The target is a putative plasmid stabilization system protein from Treponema primitia: MRKIIWAKHGENAFDNILKYIIENSGSINASKVYDEIIGKIELLKSERVTTRKSQELLEIGINDVFEINVKPWKIYYKILNNNKLISIQYILDTRRNIEEVLLNLVIENKI

The starting binder is a 124-residue nanobody: QVQLVESGGGLVQTGDSLRLSCAASGRTDSINAMGWFRQAPGKERELVAAILWYSSVIYYADFAKGRFTISRDNAKNMLYLRMSSLKPEDTAVYYCAAALYFSSIILGEYSGYWGQGTQVTVSS

In silico complex, binder last:
């Protein structure tokens, strides 16, 4: 069984998403988004569960980052410690320019 | 599977502070959200504050903002509610709640885990 940890920038991204939704759409909508994202992440505790690598990151030479889709969000993670550790790297709103956002994160050493 | 036990209630005067504690035991590794609720006689149970397992975001009801602080100690499996500037209107039974789903806490659903409650009485 894998453990889940959150990288600093992943935690900050999630917090920012929840704060924005609470302020603009209310706590009920924020709670639904929280539950959907955490529900998908919890599936990664199983060592048998793996998702696709990020194609956008592969195209710029980053080959160790996987993605989960929870519309409109994408969740980026790494598998570490001999398949025993999941590190949540970032959460991205796919209605933005994904390639531009990911490139900036790599340049800034945030992913 | 999860047991919740509240403590720290009592009789206090208007303007006093009080800290409520909630000890969680059992299978706590499936809990993703916790919160405090209160229920005055003849009134519906209402959310006071909620805290999340995977986020530093804290939710407070409007009446609690600026007066109440929710916090947790994961090493001890404890949830706290520090209440300050207490008013007679805060008189209620206070319940600790825990759930797999944050939406269960926000909506006050009975499907989560609940303690038996601790009485807080604020006199004039």
């Amino acid at each position: 069984m894998r453990k889940i940890i959150w990288a600093k920038h992943g935690e900050n991204a999630f917090d920012n998403i929840l704060k924005y939704i609470i302020e603009n759409s209310g706590s009920i909508n924020a709670s639904k988004v929280y539950d959907e994202i955490i529900g998908k992440i919890e599936l990664l505790k199983s060592e048998r569960v793996t998702t696709r690598k990020s194609q956008e990151l592969l195209e710029i030479g980053i080959n160790d980052v996987f993605e989960i889709n929870v519309k409109p969000w994408k969740i980026y993670y790494k598998i570490l410690n001999n398949n025993k550790l999941i590190s949540i790297q970032y959460i991205l709103d796919t209605r933005r320019n994904i390639e531009e956002v990911l490139l900036n994160l790599v340049i800034e050493n945030k992913i | 599977q999860v047991q919740l036990v509240e403590s720290g209630g009592g009789l206090v005067q208007t303007g006093d502070s009080l800290r409520l504690s909630c000890a969680a035991s059992g299978r706590t590794d499936s809990i993703n959200a916790m919160g405090w609720f209160r229920q005055a006689p003849g009134k519906e149970r209402e959310l006071v504050a909620a805290i999340l397992w995977y986020s530093s975001v804290i939710y407070y009801a409007d009446f609690a903002k600026g007066r109440f602080t929710i916090s947790r100690d994961n090493a001890k499996n404890m949830l706290y509610l520090r209440m300050s500037s207490l008013k007679p209107e805060d008189t209620a039974v206070y319940y600790c709640a825990a759930a797999l789903y944050f939406s269960s806490i926000i909506l006050g659903e009975y499907s989560g885990y609940w303690g038996q409650g601790t009485q807080v009485t604020v006199s004039s």

Residues are numbered sequentially along each chain, not by an antibody scheme. The structures here are computed rather than measured, so every effect on binding is a prediction.

The site is mostly helical. The binder's CDR2 loop lies against target D15, L18 and K19 and reaches W6 on a strand, while CDR3 covers target S27, I28, S31 and D35. Both loops meet target Y34, as does N32 of the binder's CDR1. Every mutation below is made in the binder, and each mutant is compared with the reference, the best design up to that point.

## Mutant 1: W53K and F102W

W53 in CDR2 only grazes target Y34. F102 in CDR3 packs against target S31 and Y34 and makes a backbone hydrogen bond to D35. Engineered into the starting design, the two mutations are predicted to tighten binding. K53 remains marginal, while W102 keeps the old contacts and adds target A30. The larger indole ring plausibly covers more of the helix, though the pairing prevents firm credit. This mutant becomes the reference.

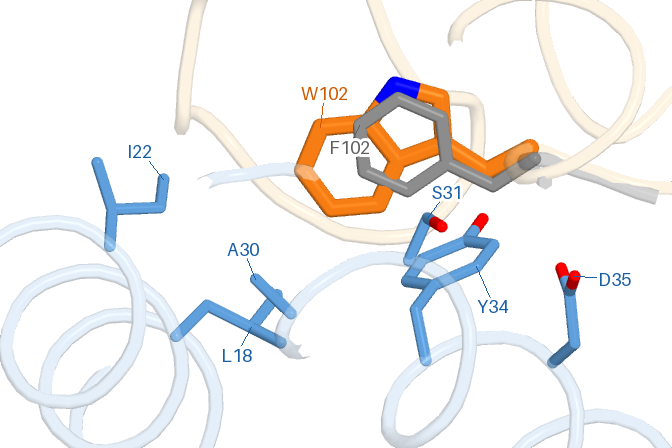
F102W, with the old side chain in gray, the new one in orange, and target residues including A30, S31, Y34 and D35 in blue. Here and below, any dashes link polar atoms that lie close in one sampled model; the text goes by what most predictions agree on, which may be fewer bonds.

## Mutant 2: S30G

S30 in CDR1 has no lasting contact with the target. If the binder takes on S30G, its engagement will likely be preserved. G30 makes no steady contact either, so the serine side chain seems dispensable. With nothing gained, the reference stands.

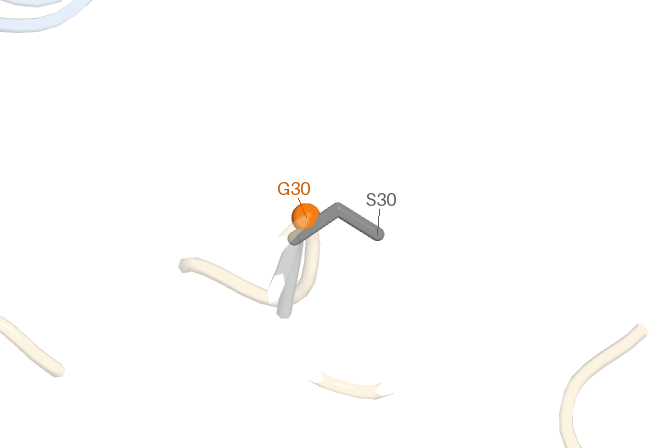
S30G, with no target residue near enough to draw.

## Mutant 3: Y54K and L107F

Y54 in CDR2 packs against target W6, Y34 and I38, and hydrogen bonds to E42 and, through the backbone, to Y34. L107 in CDR3 rests on target I28. The double mutant is expected to bind far more weakly than the reference. No reliable bound arrangement emerges, so there are no new contacts to read. Lysine may suit the hydrophobic patch poorly, or phenylalanine may crowd I28. Neither is kept.

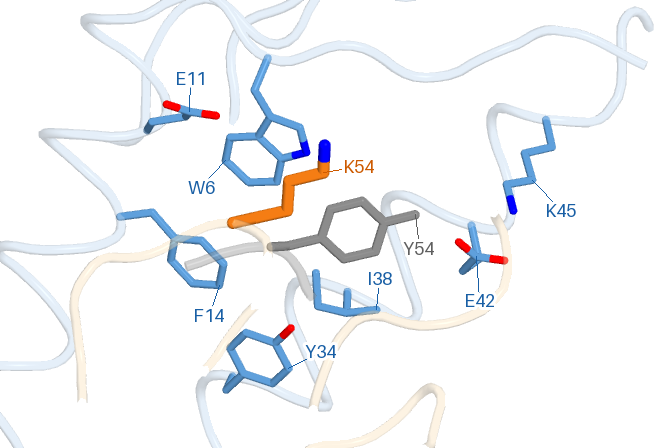
Y54K beside target W6, Y34, I38 and E42.

## Mutant 4: S55Y

S55 in CDR2 hydrogen bonds to target D15. Put simply, S55Y is predicted to make this binder stick much less tightly. Y55 finds no steady partner. Binder L100 now touches target E42, but N32 and Y54 both lose their hold on target Y34. A ring probably cannot fit where the serine sits, and the binder shifts as a result. Serine stays.

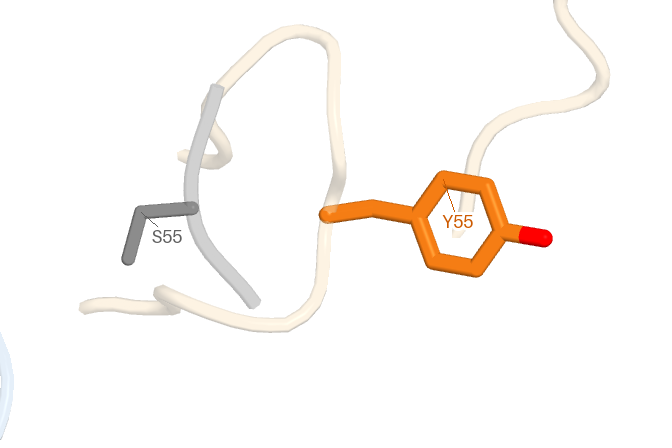
S55Y, with the old binder laid onto the new pose and no target residue close enough to show.

## Mutant 5: Y54R and S103G

Y54 lies among target W6, Y34, I38 and E42, and S103 in CDR3 hydrogen bonds to target D35 through both backbone and side chain. Introduced into the reference, these mutations loosen the modelled binding. R54 instead packs on target W6 and F14 and forms a salt bridge with E11, while G103 retains only the backbone bond. Binder V57 and I106 also lose some packing, despite new CDR1 contacts. The missing serine hydroxyl may be the cost, but it is not tested alone. The reference is unchanged.

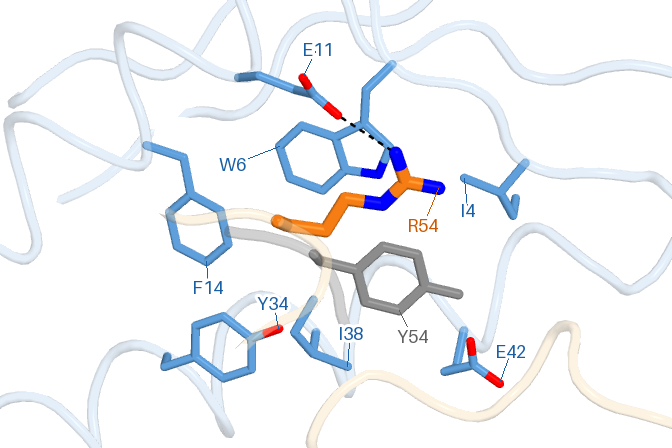
Y54R with target W6, E11, F14 and Y34.

## Mutant 6: L52E and V57A

Both positions are in CDR2, where L52 packs on target Y34 and V57 on target D15, L18 and K19. If the binder takes on both mutations, its engagement will likely be severely impaired. The model cannot place this mutant on the target with confidence. A charge beside an aromatic ring and a shortened hydrophobic side chain could each undermine packing. Both are discarded.

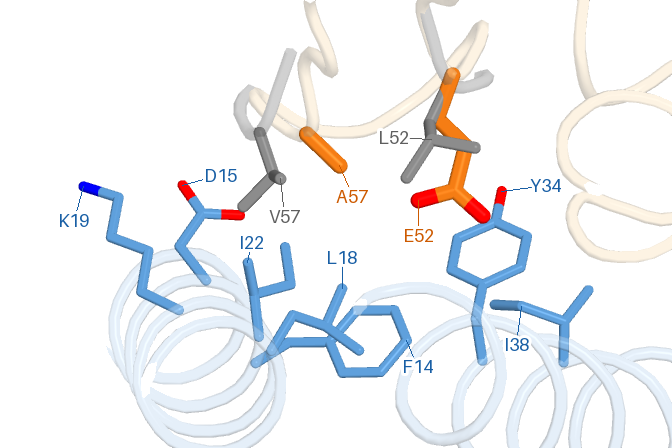
L52E and V57A laid onto the earlier design's pose, near target L18, K19 and Y34.

## Mutant 7: L107S

L107 packs against target I28. The L107S mutant is expected to bind on par with the reference. S107 has no steady contact, which suggests that the leucine's packing contributes little. A visible contact need not be an important one. The reference keeps L107.

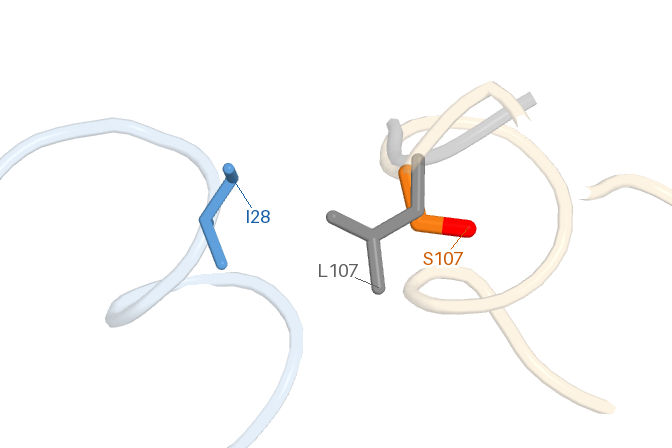
L107S next to target I28.

## Mutant 8: L100V and Y101R

In CDR3, L100 has no steady target contact and Y101 packs on target D35. In short, the pair is expected to make the binder stick more tightly. V100 stays out of contact, and R101 still packs on D35. A positive side chain beside an aspartate is a reasonable explanation, although no salt bridge appears in this model and V100 could help indirectly. Both mutations enter the reference.

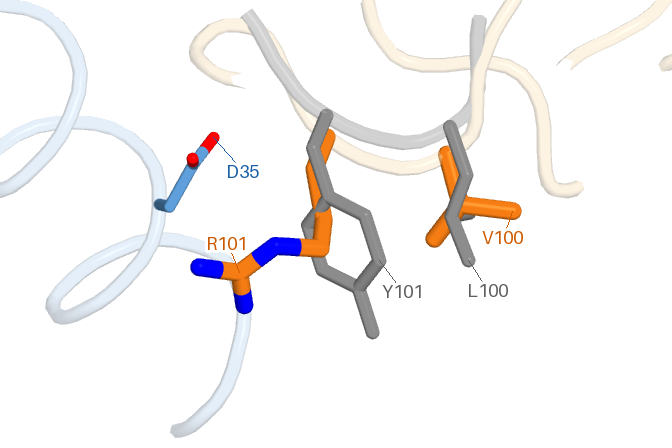
Y101R and L100V with target D35.

## Mutant 9: R101L and W102L

R101 lies against target D35, and W102 spans target A30, S31 and Y34. Engineered into the reference, the two leucines are predicted to loosen binding greatly. L101 still touches D35 but offers no complementary charge. L102 no longer reaches A30, and binder Y54 loses its packing on target Y34. Lost charge and reduced coverage may both matter. The reference stands.

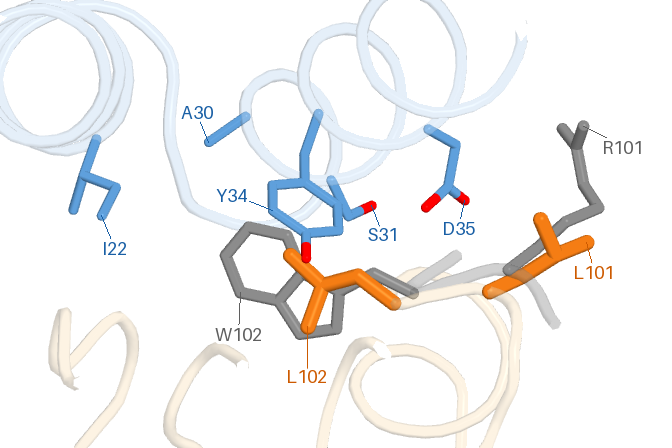
R101L and W102L facing target A30, S31, Y34 and D35.

## Mutant 10: I106M

In the reference, I106 of CDR3 packs on target I28 and S31. If the binder takes on I106M, its engagement will likely be enhanced. M106 packs on target S27 and S31. Binder S103 gains packing on S31 too, and binder D29 forms a salt bridge with target K45. The flexible, unbranched methionine may let the loop settle more closely on the helix. This mutant becomes the reference.

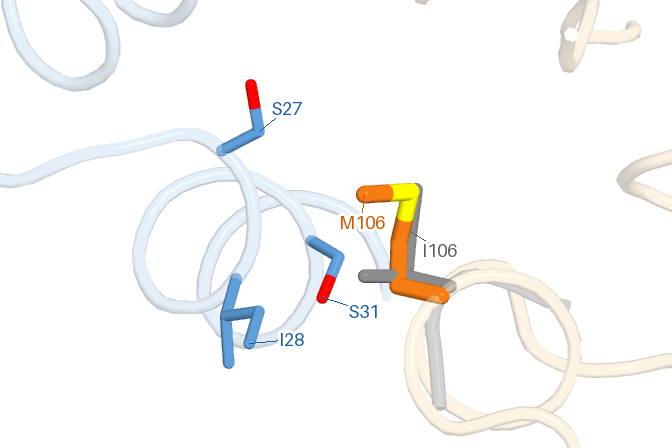
I106M with target S27, I28 and S31.

## Mutant 11: M106E

M106 rests on target S27 and S31. The M106E mutant is predicted to show far weaker binding than the reference. E106 keeps that packing and even hydrogen bonds to S27, while the salt bridge from binder D29 to target K45 disappears. The local contacts do not explain so large a loss. One possibility is the cost of stripping water from a carboxylate that has no positive partner. Methionine stays.

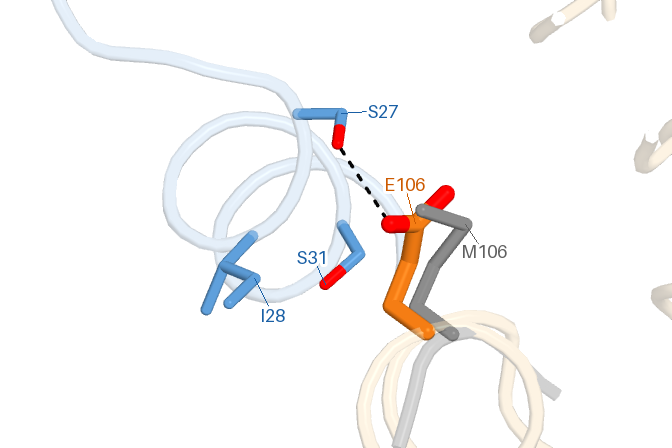
M106E with target S27, I28 and S31.

## Mutant 12: D29L and S55K

D29 in CDR1 pairs with target K45, and S55 hydrogen bonds to target D15. Put simply, these mutations are predicted to make the binder stick far less tightly. L29 has no steady contact. K55 forms a salt bridge with D15, yet binder N32 loses its backbone bond to target Y34 and binder Y54 leaves target W6. As with tyrosine, a larger residue at 55 may displace its neighbors, although D29L could share the blame. Neither is retained.

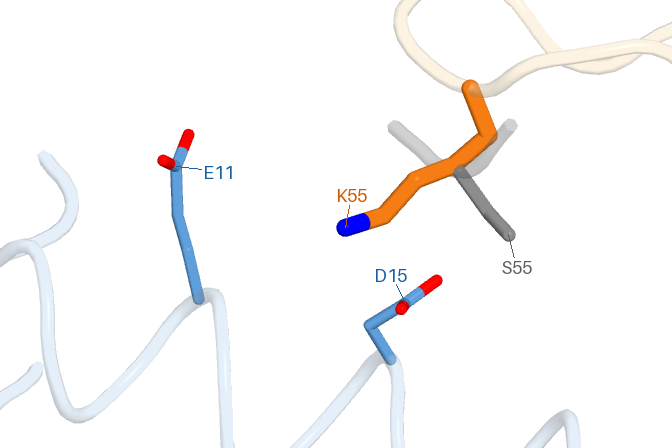
S55K near target E11 and D15, with the old binder laid onto the new pose.

## Mutant 13: S55Q and R101Y

S55 bonds to target D15, and R101, in the current reference, both packs on target D35 and forms a salt bridge with it. Built into the reference, the two mutations loosen the computed binding. Q55 packs on target F14, D15 and L18 without the hydrogen bond, and Y101 keeps only packing. Binder N32 and Y54 lose their backbone bonds to target Y34. Added packing apparently fails to repay the lost polar interactions. The reference is unchanged.

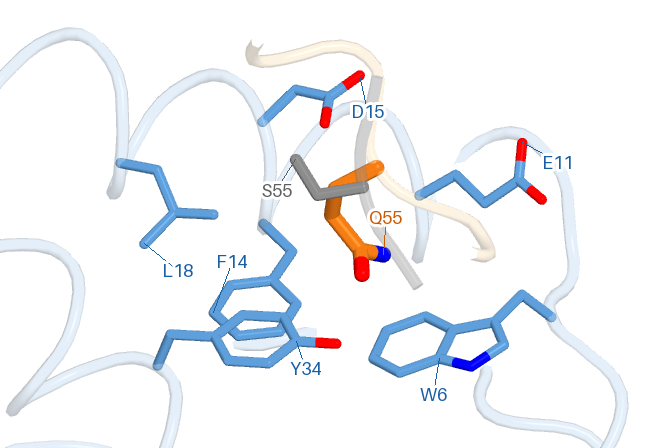
S55Q among target F14, D15 and L18.

## Mutant 14: Y54P

Y54 packs on target W6, Y34 and I38 and makes a backbone hydrogen bond to Y34. If the binder takes on Y54P, its engagement will likely be impaired. P54 touches target W6, E11 and F14, while binder K53 now supplies a backbone bond to Y34 and binder D29 loses its salt bridge. Proline probably covers less of this patch and constrains the loop differently. Tyrosine stays.

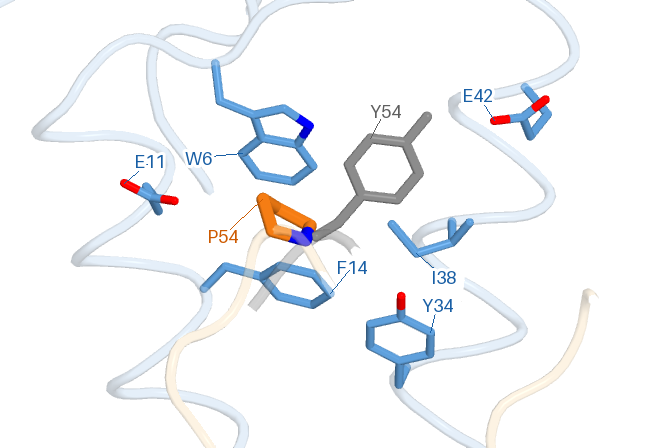
Y54P with target W6, E11, F14, Y34 and I38.

## Mutant 15: N32R and W102T

N32 makes a backbone hydrogen bond to target Y34, and W102 covers target A30, S31 and Y34. This mutant is expected to bind much more weakly than the reference. R32 keeps its bond and adds packing on target I38 and a salt bridge with E42. T102 gains a hydrogen bond to target D35 but loses A30. Meanwhile, binder R101 leaves D35 and binder D29 leaves K45. The new polar contacts seem a poor exchange for these losses, though either mutation could be responsible. Both are dropped.

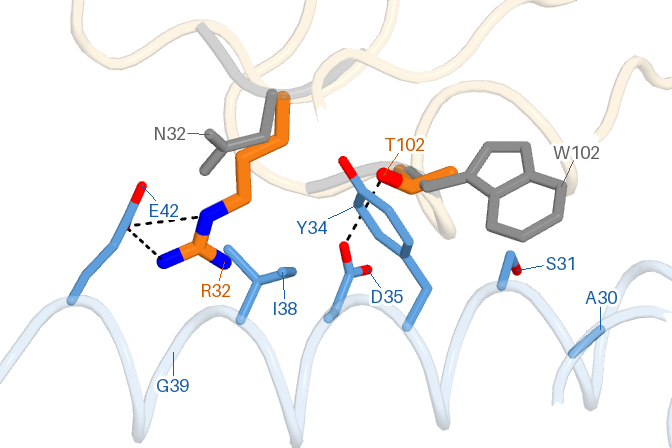
W102T and N32R along target A30, Y34, D35, I38 and E42.

## Mutant 16: D29A and S56G

D29 pairs with target K45, while S56 in CDR2 hydrogen bonds to target D15 through backbone and side chain. In short, the two mutations are expected to make the binder stick less tightly. A29 barely reaches K45, and G56 keeps only the backbone bond. Nothing else changes at the interface, so the missing polar groups, one or both, are the likely cause. The reference stands.

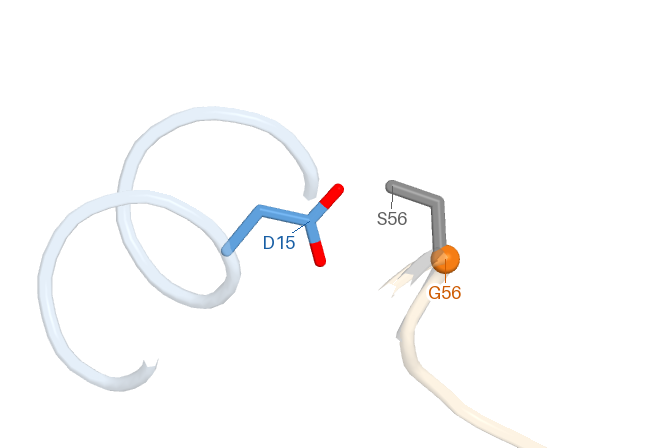
S56G beside target D15.

## Mutant 17: S55G and R101F

S55 and R101 engage the target aspartates D15 and D35, respectively. Engineered into the reference, this pair is predicted to loosen binding sharply. G55 only brushes target E11 and D15, and F101 packs on D35 without a salt bridge. Binder Y54 loses its packing on target Y34, and binder D29 its salt bridge. Small size alone may not suffice at 55, though the arginine's loss confounds that reading. Neither mutation is kept.

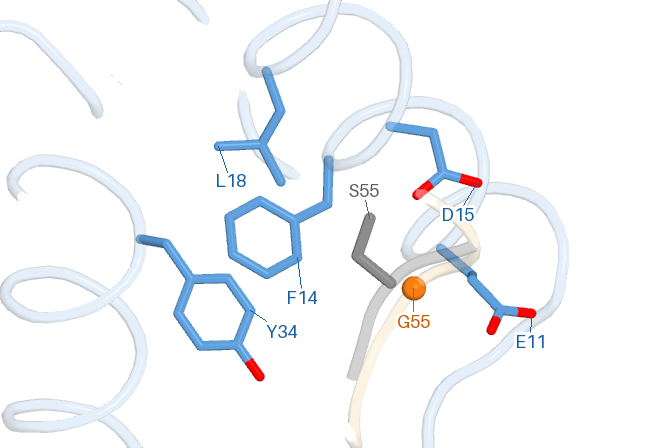
S55G near target E11 and D15.

## Mutant 18: L52V and Y54R

L52 packs on target Y34, and Y54 on target W6, Y34 and I38. If the binder takes on both mutations, its engagement will likely be preserved. V52 still touches Y34, and R54 again packs on target W6 and F14 and pairs with E11. Binder N32 and K53 pick up contacts with Y34, while D29 loses its salt bridge. Arginine thus seems a workable alternative in this setting, which hints that S103G contributes to the loss in mutant 5. The reference remains in place.

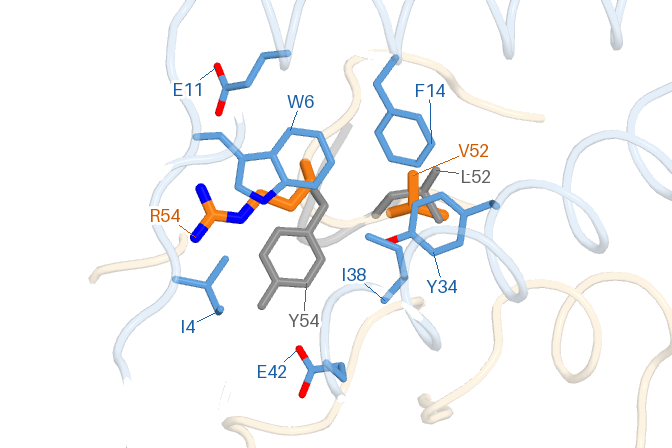
Y54R and L52V with target W6, E11, F14 and Y34.

## Mutant 19: V57T and W102F

V57 packs on target L18 and K19, and W102 on target A30, S31 and Y34. The double mutant is predicted to show weaker binding than the reference. T57 only skims its neighbors, F102 gives up A30, and binder D29 loses its salt bridge. Both a more polar residue at 57 and a smaller ring at 102 plausibly reduce packing. Neither is carried forward.

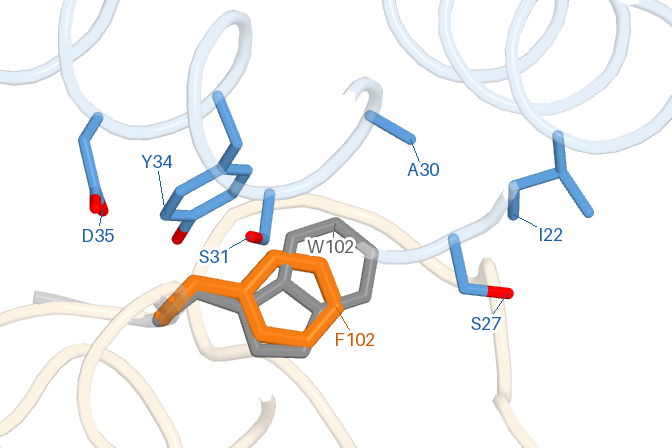
W102F with target A30, S31, Y34 and D35.

## What the target favors

The best design overall is mutant 10, which carries W53K, L100V, Y101R, F102W and I106M. Its interface is modelled with confidence, and it is predicted to bind far better than the starting nanobody.

Its sequence is: QVQLVESGGGLVQTGDSLRLSCAASGRTDSINAMGWFRQAPGKERELVAAILKYSSVIYYADFAKGRFTISRDNAKNMLYLRMSSLKPEDTAVYYCAAAVRWSSIMLGEYSGYWGQGTQVTVSS

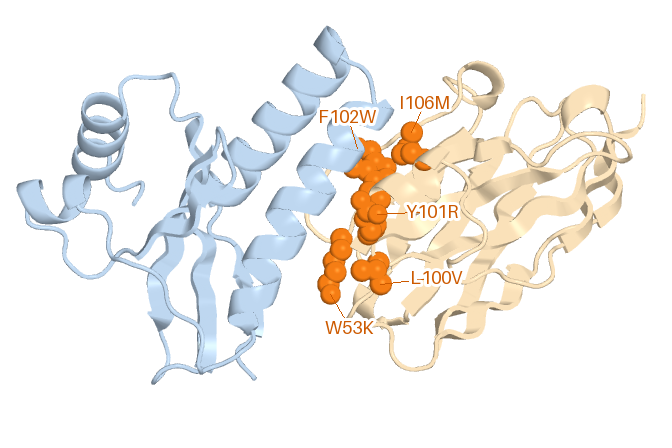
The final complex, with the target in pale blue, the binder in pale orange, and side chains that differ from the start as orange spheres.

Along the target helix bearing S31, Y34 and D35, the predictions favor tryptophan at binder position 102, arginine at 101 and serine at 103. The large ring reaches target A30, while the other two complement D35. These preferences all come from paired mutations. The evidence is more direct at 106, where methionine outperforms isoleucine and glutamate fares far worse.

In CDR2, the predictions favor serines at 55 and 56 to hydrogen bond with target D15, and hydrophobic residues at 52 and 57 against target Y34 and L18. Position 54 suits a large side chain beside target W6, either tyrosine or, in one combination, arginine. Binder positions 30 and 107 tolerate smaller residues, and the salt bridge from D29 to target K45 can be lost without an evident penalty.

The changes to avoid are a bulky residue at 55, proline at 54, glutamate at 106 and, probably, anything smaller than tryptophan at 102. A new salt bridge or hydrogen bond does not by itself improve predicted binding, especially when established contacts around target Y34 and D35 are given up with it.